# Nanobody variants against PhnP

The nanobody covers a patch of C-terminal strands, a loop and neighboring helix on the phosphonate metabolism protein PhnP from Pseudomonadota. All structures and changes in binding here are computed, not measured. Numbering runs sequentially along each chain, without an antibody scheme.

Target: MTTFTFLGTGSSSQVPVYNCDCPACQRARSDESWVRRPCSAMLENTHGKWLIDSGLMDLTTRFAPHELKGILQTHYHADHAQGLLHLRWGVGLKIPVYGPIDEVGFADLYKNSGILDFQPGFSPFDTQRFPDFSVMAIPLQHSKPTVGYLISTFAGENLAYLTDTCGLADDVMQFLSALPLKYAIVDCSYPPATQPRNHNDLTQALAILAQLSPEQGFLTHIDHRVDAYLMEYPEALPPDVYLAKDGMQLVL

Starting nanobody: EVQLVESGGGLVQPGGSLRLSCAASGFTISSYYMAWFRQAPGKEREFVAESPKPGIIDYGASVVGRFTMSRDDSKNTVYLQMNSLRAEDTAVYYCAARGSSSPTDRYPYWGQGTLVTVSS

Folding the sequences together gives this model.
């Protein structure tokens, strides 16, 4: 059995946003279940744990030694990689790090990698096999080289993790729409009809999920403005679309 | 008549484990958000976990990684597996249900609760 856990569901500003008094930020201050940390996730089975993005700043206390079997980067913006700045200085082990082809990476991580064992970057649609599941790198539309991950269990269950992106290219949409998706998870950083350049708004995210037609859809990479909008208009989500929260778990 | 009946509470030592069950009758849980809440003596009721569908679970921050919620819609039953129990987990545990259109903080259906005591 493989589980997928949202570790962080926020944008780069997180929720609550520093010094913001909007209803969403006040709710997150009074109810920790609405706190949103940098967008990230974890896969787990009997063989270990695999981290998707590394923006959390507590990675060294979150994973026991040898428990973390690999890291899957979507891209190297700071809020997706900054936790590697501490983790790299570990001792006595190596942690493979996968991600898109990106000659620059983040900060000096390629030059001073420490225990991080950076693997050759994924070309579009490359696959990597792990114990009991595989991933395929899905090219996404973002300001840095970016991949999403199609996660497939050997029992045939599929999860599409599609962040960070603004829309999907036609060939990606056609490819994913032809698959039976148990879960699809899509970037949603802005309230409806704001037409952002680097992320989806709610209108775009819902349109992507409708076209992909997963059994259940999830919104992540949530900005405080999206939270505030959904506090006022909770009916804006279709019946099989859910707003992800930190700690939410999906069973594959 | 709608009923939610919790069972499996009891006395357990710190670090121990306990499994709670909630049997539903008078409705089918398949179209409902099922939830666990708890209330410690002298404290406000606290959210523990919620599940809209088998395999999708939203956990409260205080129990993430220690508790596992599941539901078996074919048996009309939900479960809470509690591991690594602490004294702070001592509470009456309630099963609750809401429809998909209900506000997230409004549960029209509640069980009577089952007491969990974590004590050496």

Initially, binder Gly55 and Ile57 in CDR2 form backbone hydrogen bonds with target Val251 and Gln249. Binder Pro52 rests on target Tyr242, and binder Ile56 lies against target Tyr183, Gln216, Phe218 and Leu250. Every mutation is made in the incumbent, the best binder so far.

## 1. Asp58Ala

For variant Asp58Ala, predicted target affinity is lower than the incumbent's. In CDR2, Asp58 touches target Met248 and forms a salt bridge with target Lys245. Alanine keeps only the methionine contact, so losing the charge pair probably explains the decline. The starting design stays.

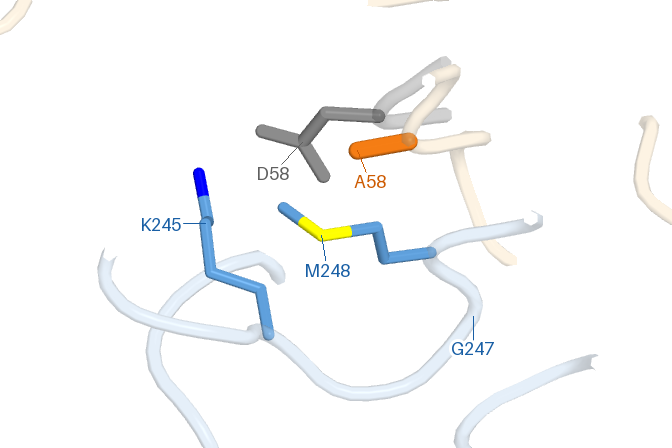
Asp58Ala beside target Lys245, Gly247 and Met248, with the old side chain gray, the new one orange and target residues blue. The close-ups each come from a single predicted structure, whose polar contacts are dashed; only those that persist from model to model count as bonds in the text.

## 2. Pro52Met/Gly55Ser/Ile57Trp/Asp58Phe

As a result of Pro52Met/Gly55Ser/Ile57Trp/Asp58Phe, predicted affinity decreases sharply. No reliable binding mode emerges. Four CDR2 contact residues grow and the salt-bridging carboxylate disappears, so crowding and lost charge are both plausible causes.

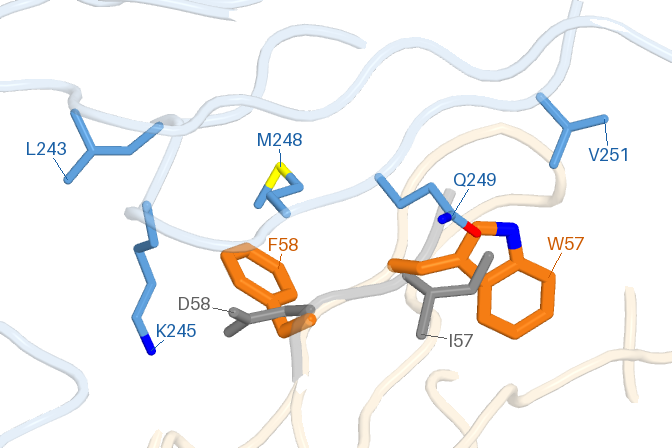
Asp58Phe and Ile57Trp, laid onto the earlier pose, near target Lys245, Met248 and Gln249.

## 3. Gly55Ile/Ile57Leu/Asp58Ser/Tyr59Trp

The Gly55Ile/Ile57Leu/Asp58Ser/Tyr59Trp variant is predicted to bind much less strongly. Its placement is uncertain. The mutations alter both backbone-bonding residues, the partner of target Lys245 and the tyrosine resting on target Gln249, and their effects cannot be separated.

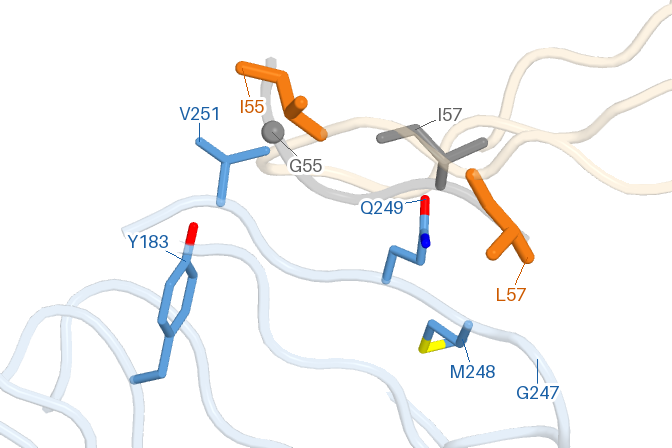
Gly55Ile and Ile57Leu near target Tyr183, Gln249 and Val251.

## 4. Ser102Val

The predicted binding outlook for Ser102Val is neutral. Neither side chain at this CDR3 position makes lasting contact with PhnP, so the added hydrophobic surface apparently has nothing to cover. Serine stays.

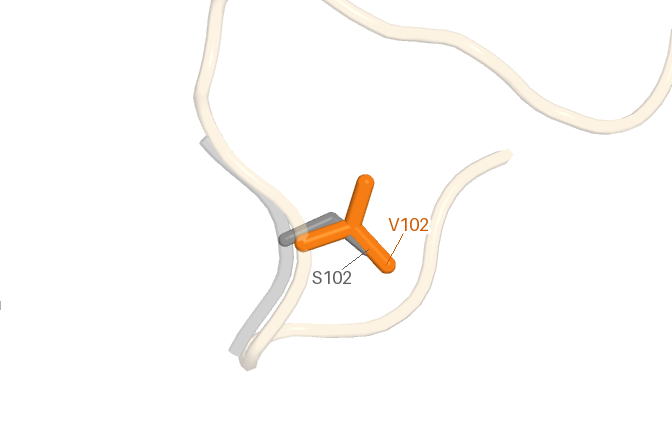
Ser102Val, with no target residue close enough to draw.

## 5. Thr104Ala

For variant Thr104Ala, computed affinity is similar to the incumbent's. This CDR3 residue has no consistent target partner before or after losing its hydroxyl and methyl groups. The mutation is not kept.

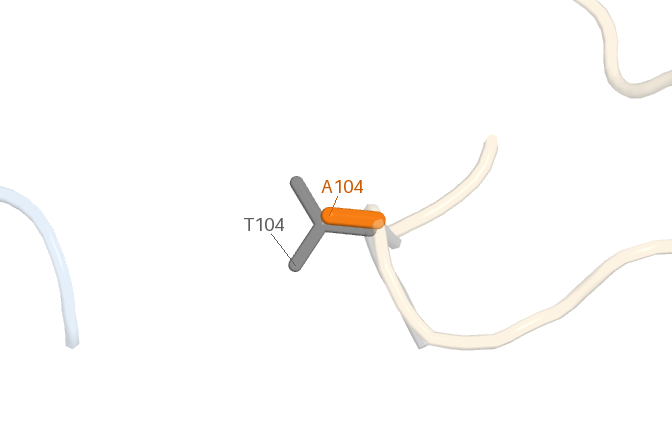
Thr104Ala, with no target residue within drawing range.

## 6. Pro52Tyr

With Pro52Tyr, predicted affinity decreases steeply. Proline sits against target Tyr242, whereas the tyrosine variant finds no dependable pose. The site may lack room for a larger residue, or CDR2 may need proline's backbone constraint.

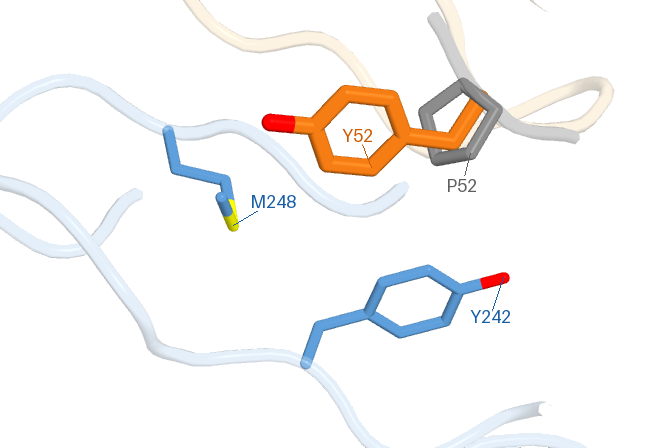
Pro52Tyr beside target Tyr242 and Met248.

## 7. Gly55Thr/Asp58Ala/Thr104Ala

The Gly55Thr/Asp58Ala/Thr104Ala variant is expected to bind more strongly. Thr55 preserves the backbone bond to target Val251, packs against that valine and hydrogen bonds to target Tyr183. Ala58 again touches only target Met248, but binder Glu50 now pairs with target Lys245. Ala104 reaches target Trp34.

Elsewhere, binder Tyr33 meets target Tyr242 and framework Phe47 meets target Ser33. Binder Ile56 loses target Tyr183, and binder Ala61 leaves target Glu32. Since neither alanine helps alone, Thr55 is a plausible contributor, although it is never tested by itself. This variant becomes the incumbent.

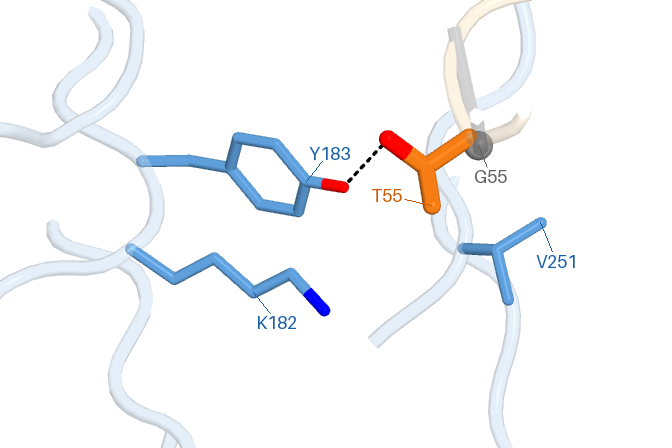
Gly55Thr near target Lys182, Tyr183 and Val251.

## 8. Ile57Thr/Ala58Ser/Asp105Pro

For Ile57Thr/Ala58Ser/Asp105Pro, the predicted binding outlook is strongly negative. Thr57 and Ser58 retain their contacts with target Gln249 and Met248. In CDR3, Pro105 still touches target Arg27 but gives up aspartate's salt bridge to it and the contact with target Trp34. Binder Ala104 also leaves that tryptophan, and the Glu50 salt bridge breaks. The lost charge pairs may explain the fall. The incumbent stands.

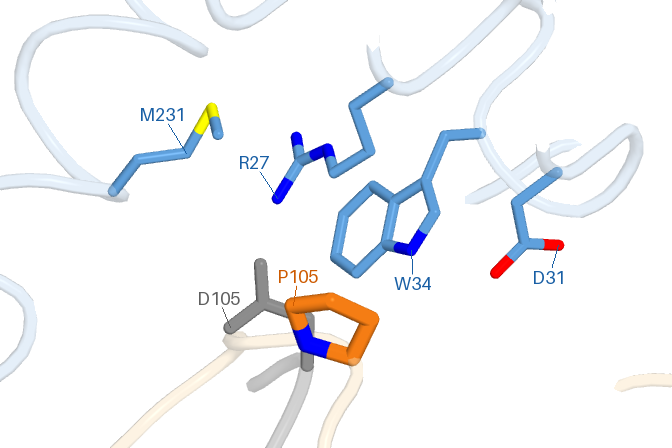
Asp105Pro near target Arg27, Trp34 and Met231.

## 9. Tyr33Glu/Ile56Lys/Ser101Arg/Asp105Asn

Variant Tyr33Glu/Ile56Lys/Ser101Arg/Asp105Asn has far lower predicted affinity than the incumbent. It cannot be placed with confidence. Binder Ile56 lies among target Gln216, Phe218, Tyr242, Met248 and Leu250, a mostly nonpolar setting likely to disfavor lysine. The variant also removes the CDR1 aromatic ring and the charge facing target Arg27, so several causes are possible.

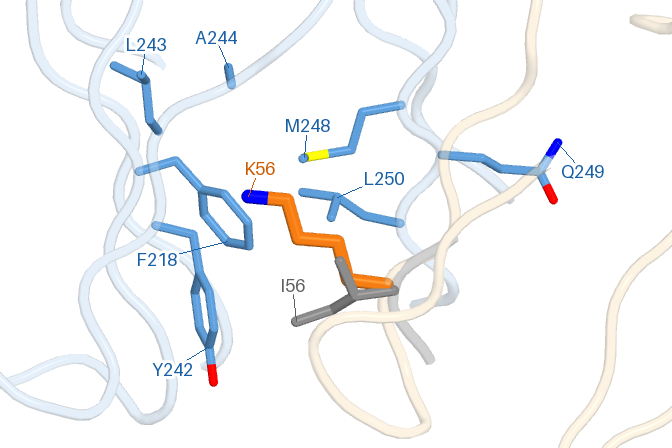
Ile56Lys, laid onto the earlier pose, among target Phe218, Tyr242, Met248 and Leu250.

## 10. Pro52Trp/Ile56Met/Ile57Phe/Ser102Asn

As a result of Pro52Trp/Ile56Met/Ile57Phe/Ser102Asn, modelled affinity drops greatly. No convincing complex forms. Bulk at binder position 52 could suffice, as with tyrosine, which leaves the other mutations impossible to judge.

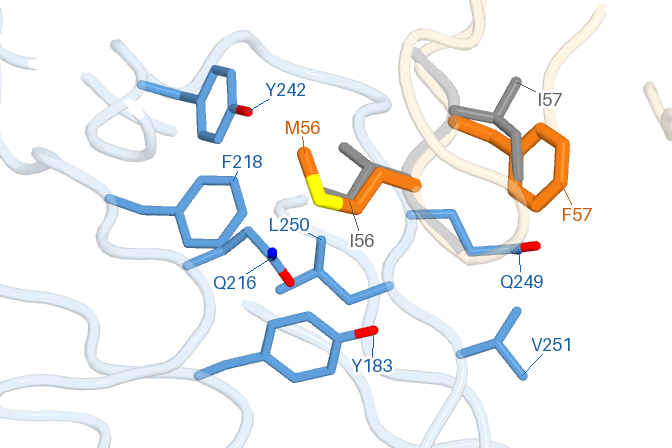
Ile56Met and Ile57Phe near target Phe218, Gln249 and Leu250.

## 11. Pro103Arg

The Pro103Arg variant is predicted to bind more strongly. In CDR3, proline touches only target Pro234, while arginine also reaches target Met231. Its long aliphatic stem may cover more of this nonpolar helical surface. Arg103 is carried forward.

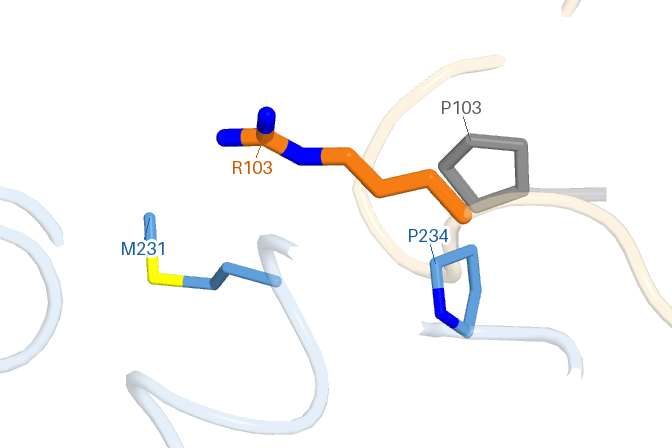
Pro103Arg beside target Met231 and Pro234.

## 12. Tyr33His/Ile57Gly/Arg103Asn

The computed binding outlook for Tyr33His/Ile57Gly/Arg103Asn is very unfavorable. The pose is unresolved. Smaller side chains replace those touching target Tyr242 and Met231, and glycine may loosen the backbone that pairs with target Gln249. The incumbent is unchanged.

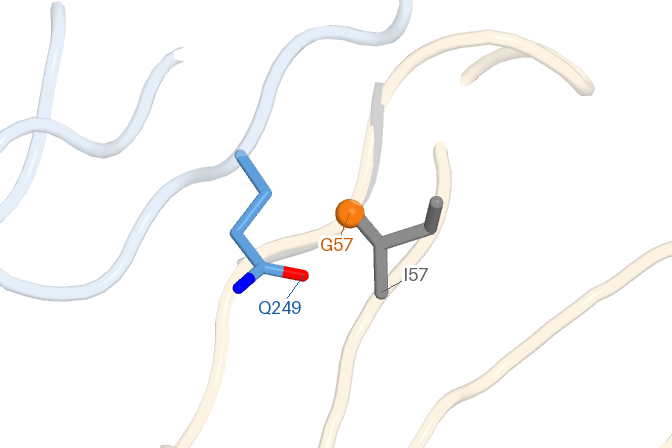
Ile57Gly beside target Gln249.

## 13. Ser100Asp/Ser101Val/Asp105Gln

For variant Ser100Asp/Ser101Val/Asp105Gln, predicted affinity is about level with the incumbent's. Asp100 only grazes PhnP, and Val101 settles against target Glu235. Gln105 trades the salt bridge for a hydrogen bond to target Arg27, keeps target Trp34 and bonds to the backbone of target Leu230.

Binder Lys53 gains a salt bridge with target Asp240 and contact with target Tyr242. Binder Ala104 swaps target Trp34 for a backbone bond to Arg27, while binder Arg103 leaves target Met231. Gains and losses appear to cancel, and nothing is adopted.

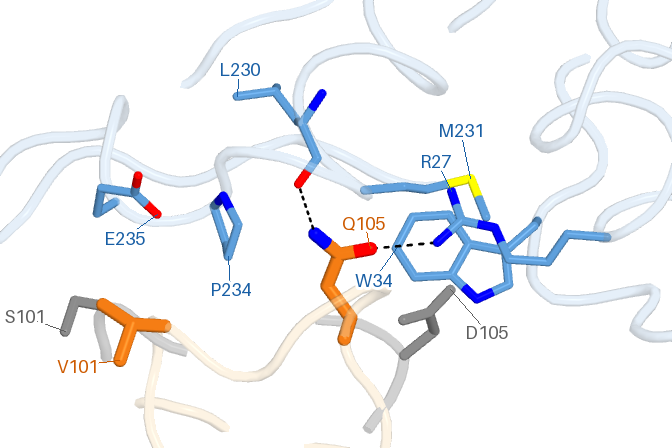
Asp105Gln and Ser101Val near target Arg27, Trp34, Leu230 and Glu235.

## 14. Tyr33Leu/Glu50Asp/Ala104Ile

With Tyr33Leu/Glu50Asp/Ala104Ile, expected affinity decreases markedly. Leu33 loses target Tyr242, Asp50 loses glutamate's now marginal contact with target Lys245, and Ile104 brushes target Pro234 instead of resting on Trp34.

The incumbent's backbone bond from binder Tyr59 to target Gly247 also goes, as does the packing of binder Arg103 and Asp105 on target Met231 and Arg27. New contacts from binder Lys53 and Ala61 to target Asp240 and Glu32 apparently cannot compensate.

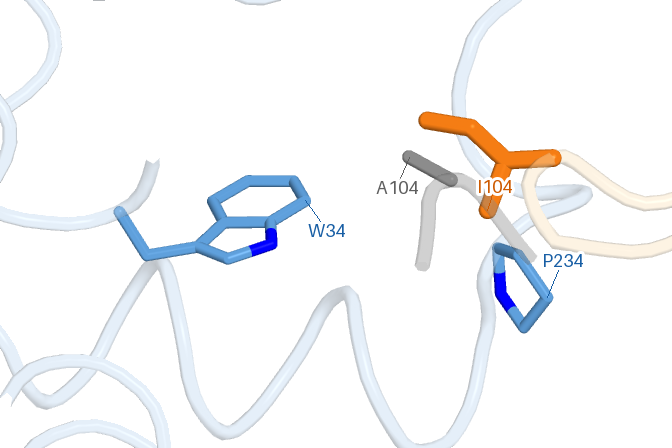
Ala104Ile near target Trp34 and Pro234.

## 15. Tyr33Ser/Ser101Arg/Arg103Ala/Asp105Gly

The Tyr33Ser/Ser101Arg/Arg103Ala/Asp105Gly variant is modelled as binding far less strongly. The binder's new Ser33 misses target Tyr242, Ala103 and Gly105 barely reach PhnP, and position 101 stays peripheral. The pose shifts, separating binder Tyr59 from target Gly247 and binder Ala104 from target Trp34. Shortening three contacting side chains probably removes too much support.

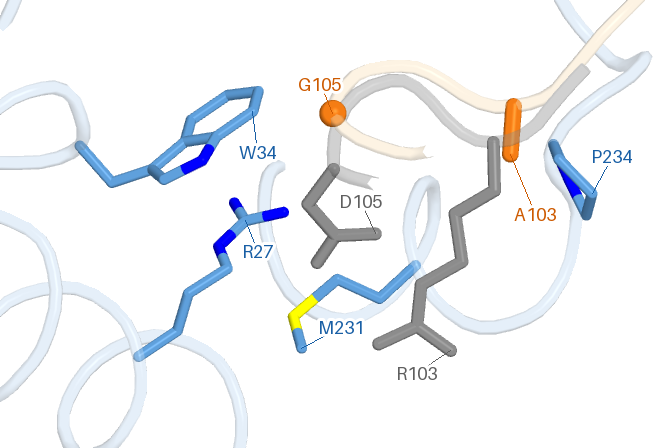
Arg103Ala and Asp105Gly near target Arg27, Trp34, Met231 and Pro234.

## 16. Asp105Asn

For Asp105Asn, the predicted binding outlook is strongly negative. Asparagine is similar in size but uncharged, and it only skims target Arg27, losing the salt bridge and target Trp34. Binder Tyr59, Arg103 and Ala104 lose contacts too. Position 105 seems to need a firm polar link to Arg27, which aspartate supplies through charge and the longer glutamine of variant 13 may supply through hydrogen bonding. Aspartate stays.

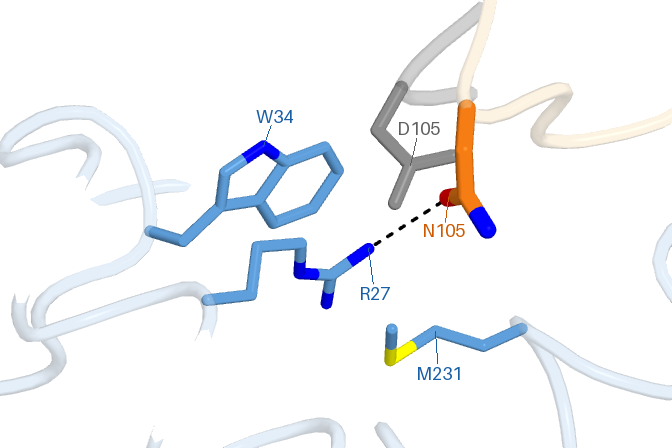
Asp105Asn near target Arg27, Trp34 and Met231.

## 17. Ile57Thr/Gly99Thr/Ser101Thr/Ser102Val

Variant Ile57Thr/Gly99Thr/Ser101Thr/Ser102Val has higher predicted affinity than the incumbent. Thr57 keeps the backbone bond to target Gln249. In CDR3, Thr99 makes no steady contact, and Thr101 and Val102 remain at the fringe near target Pro234. The contacts do not explain the gain, though beta-branched residues might stiffen the loop. All four mutations are kept.

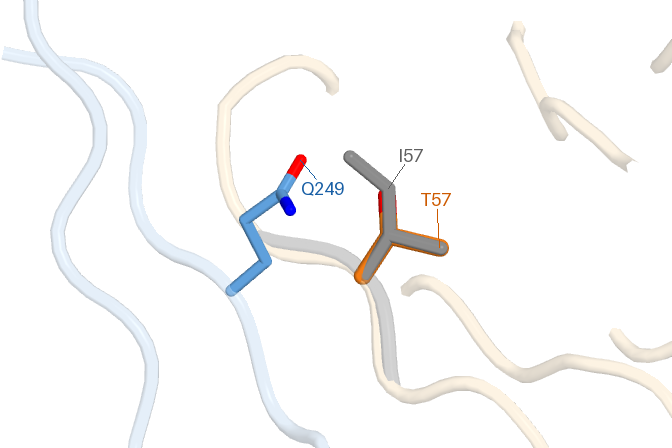
Ile57Thr beside target Gln249.

## The resulting design

Variant 17 is the best overall, with a confidently modelled interface and far better predicted binding than the start. It carries Gly55Thr/Ile57Thr/Asp58Ala/Gly99Thr/Ser101Thr/Ser102Val/Pro103Arg/Thr104Ala.

Final nanobody: EVQLVESGGGLVQPGGSLRLSCAASGFTISSYYMAWFRQAPGKEREFVAESPKPTITAYGASVVGRFTMSRDDSKNTVYLQMNSLRAEDTAVYYCAARTSTVRADRYPYWGQGTLVTVSS

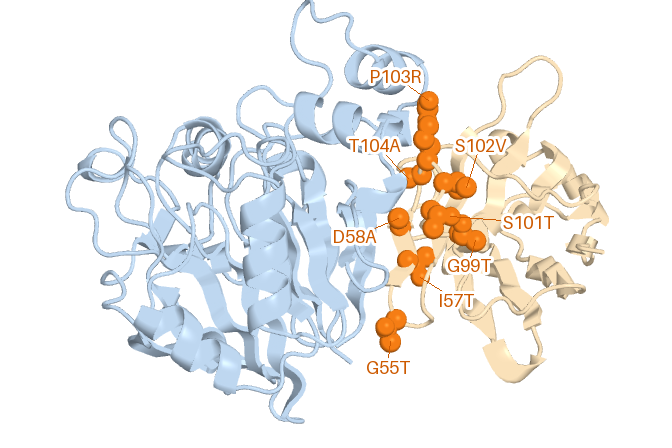
The final complex, with the target pale blue, the binder pale orange and side chains that differ from the start as orange spheres.

## What PhnP wants from a binder

The predictions favor a CDR2 backbone that pairs through positions 55, 57 and 59 with target Val251, Gln249 and Gly247. Threonine at 55 adds a hydrogen bond to target Tyr183, and isoleucine or threonine serves at 57. Nonpolar Ile56 fits the patch around target Phe218 and Leu250, while compact Pro52 and aromatic Tyr33 meet target Tyr242. Alanine suffices at 58 alongside Thr55 and Ala104, but hurts alone.

In CDR3, the models favor a long side chain at 103 against target Met231, even though Arg103 ends up near the like charge of target Arg27. They also favor small Ala104 on target Trp34, and Asp105 paired with Arg27.

The clearest predicted liabilities are bulk at 52 and asparagine at 105. Replacing Tyr33 or Ile56, or putting an aromatic residue or glycine at 57, also looks risky, although that evidence comes only from combined mutations.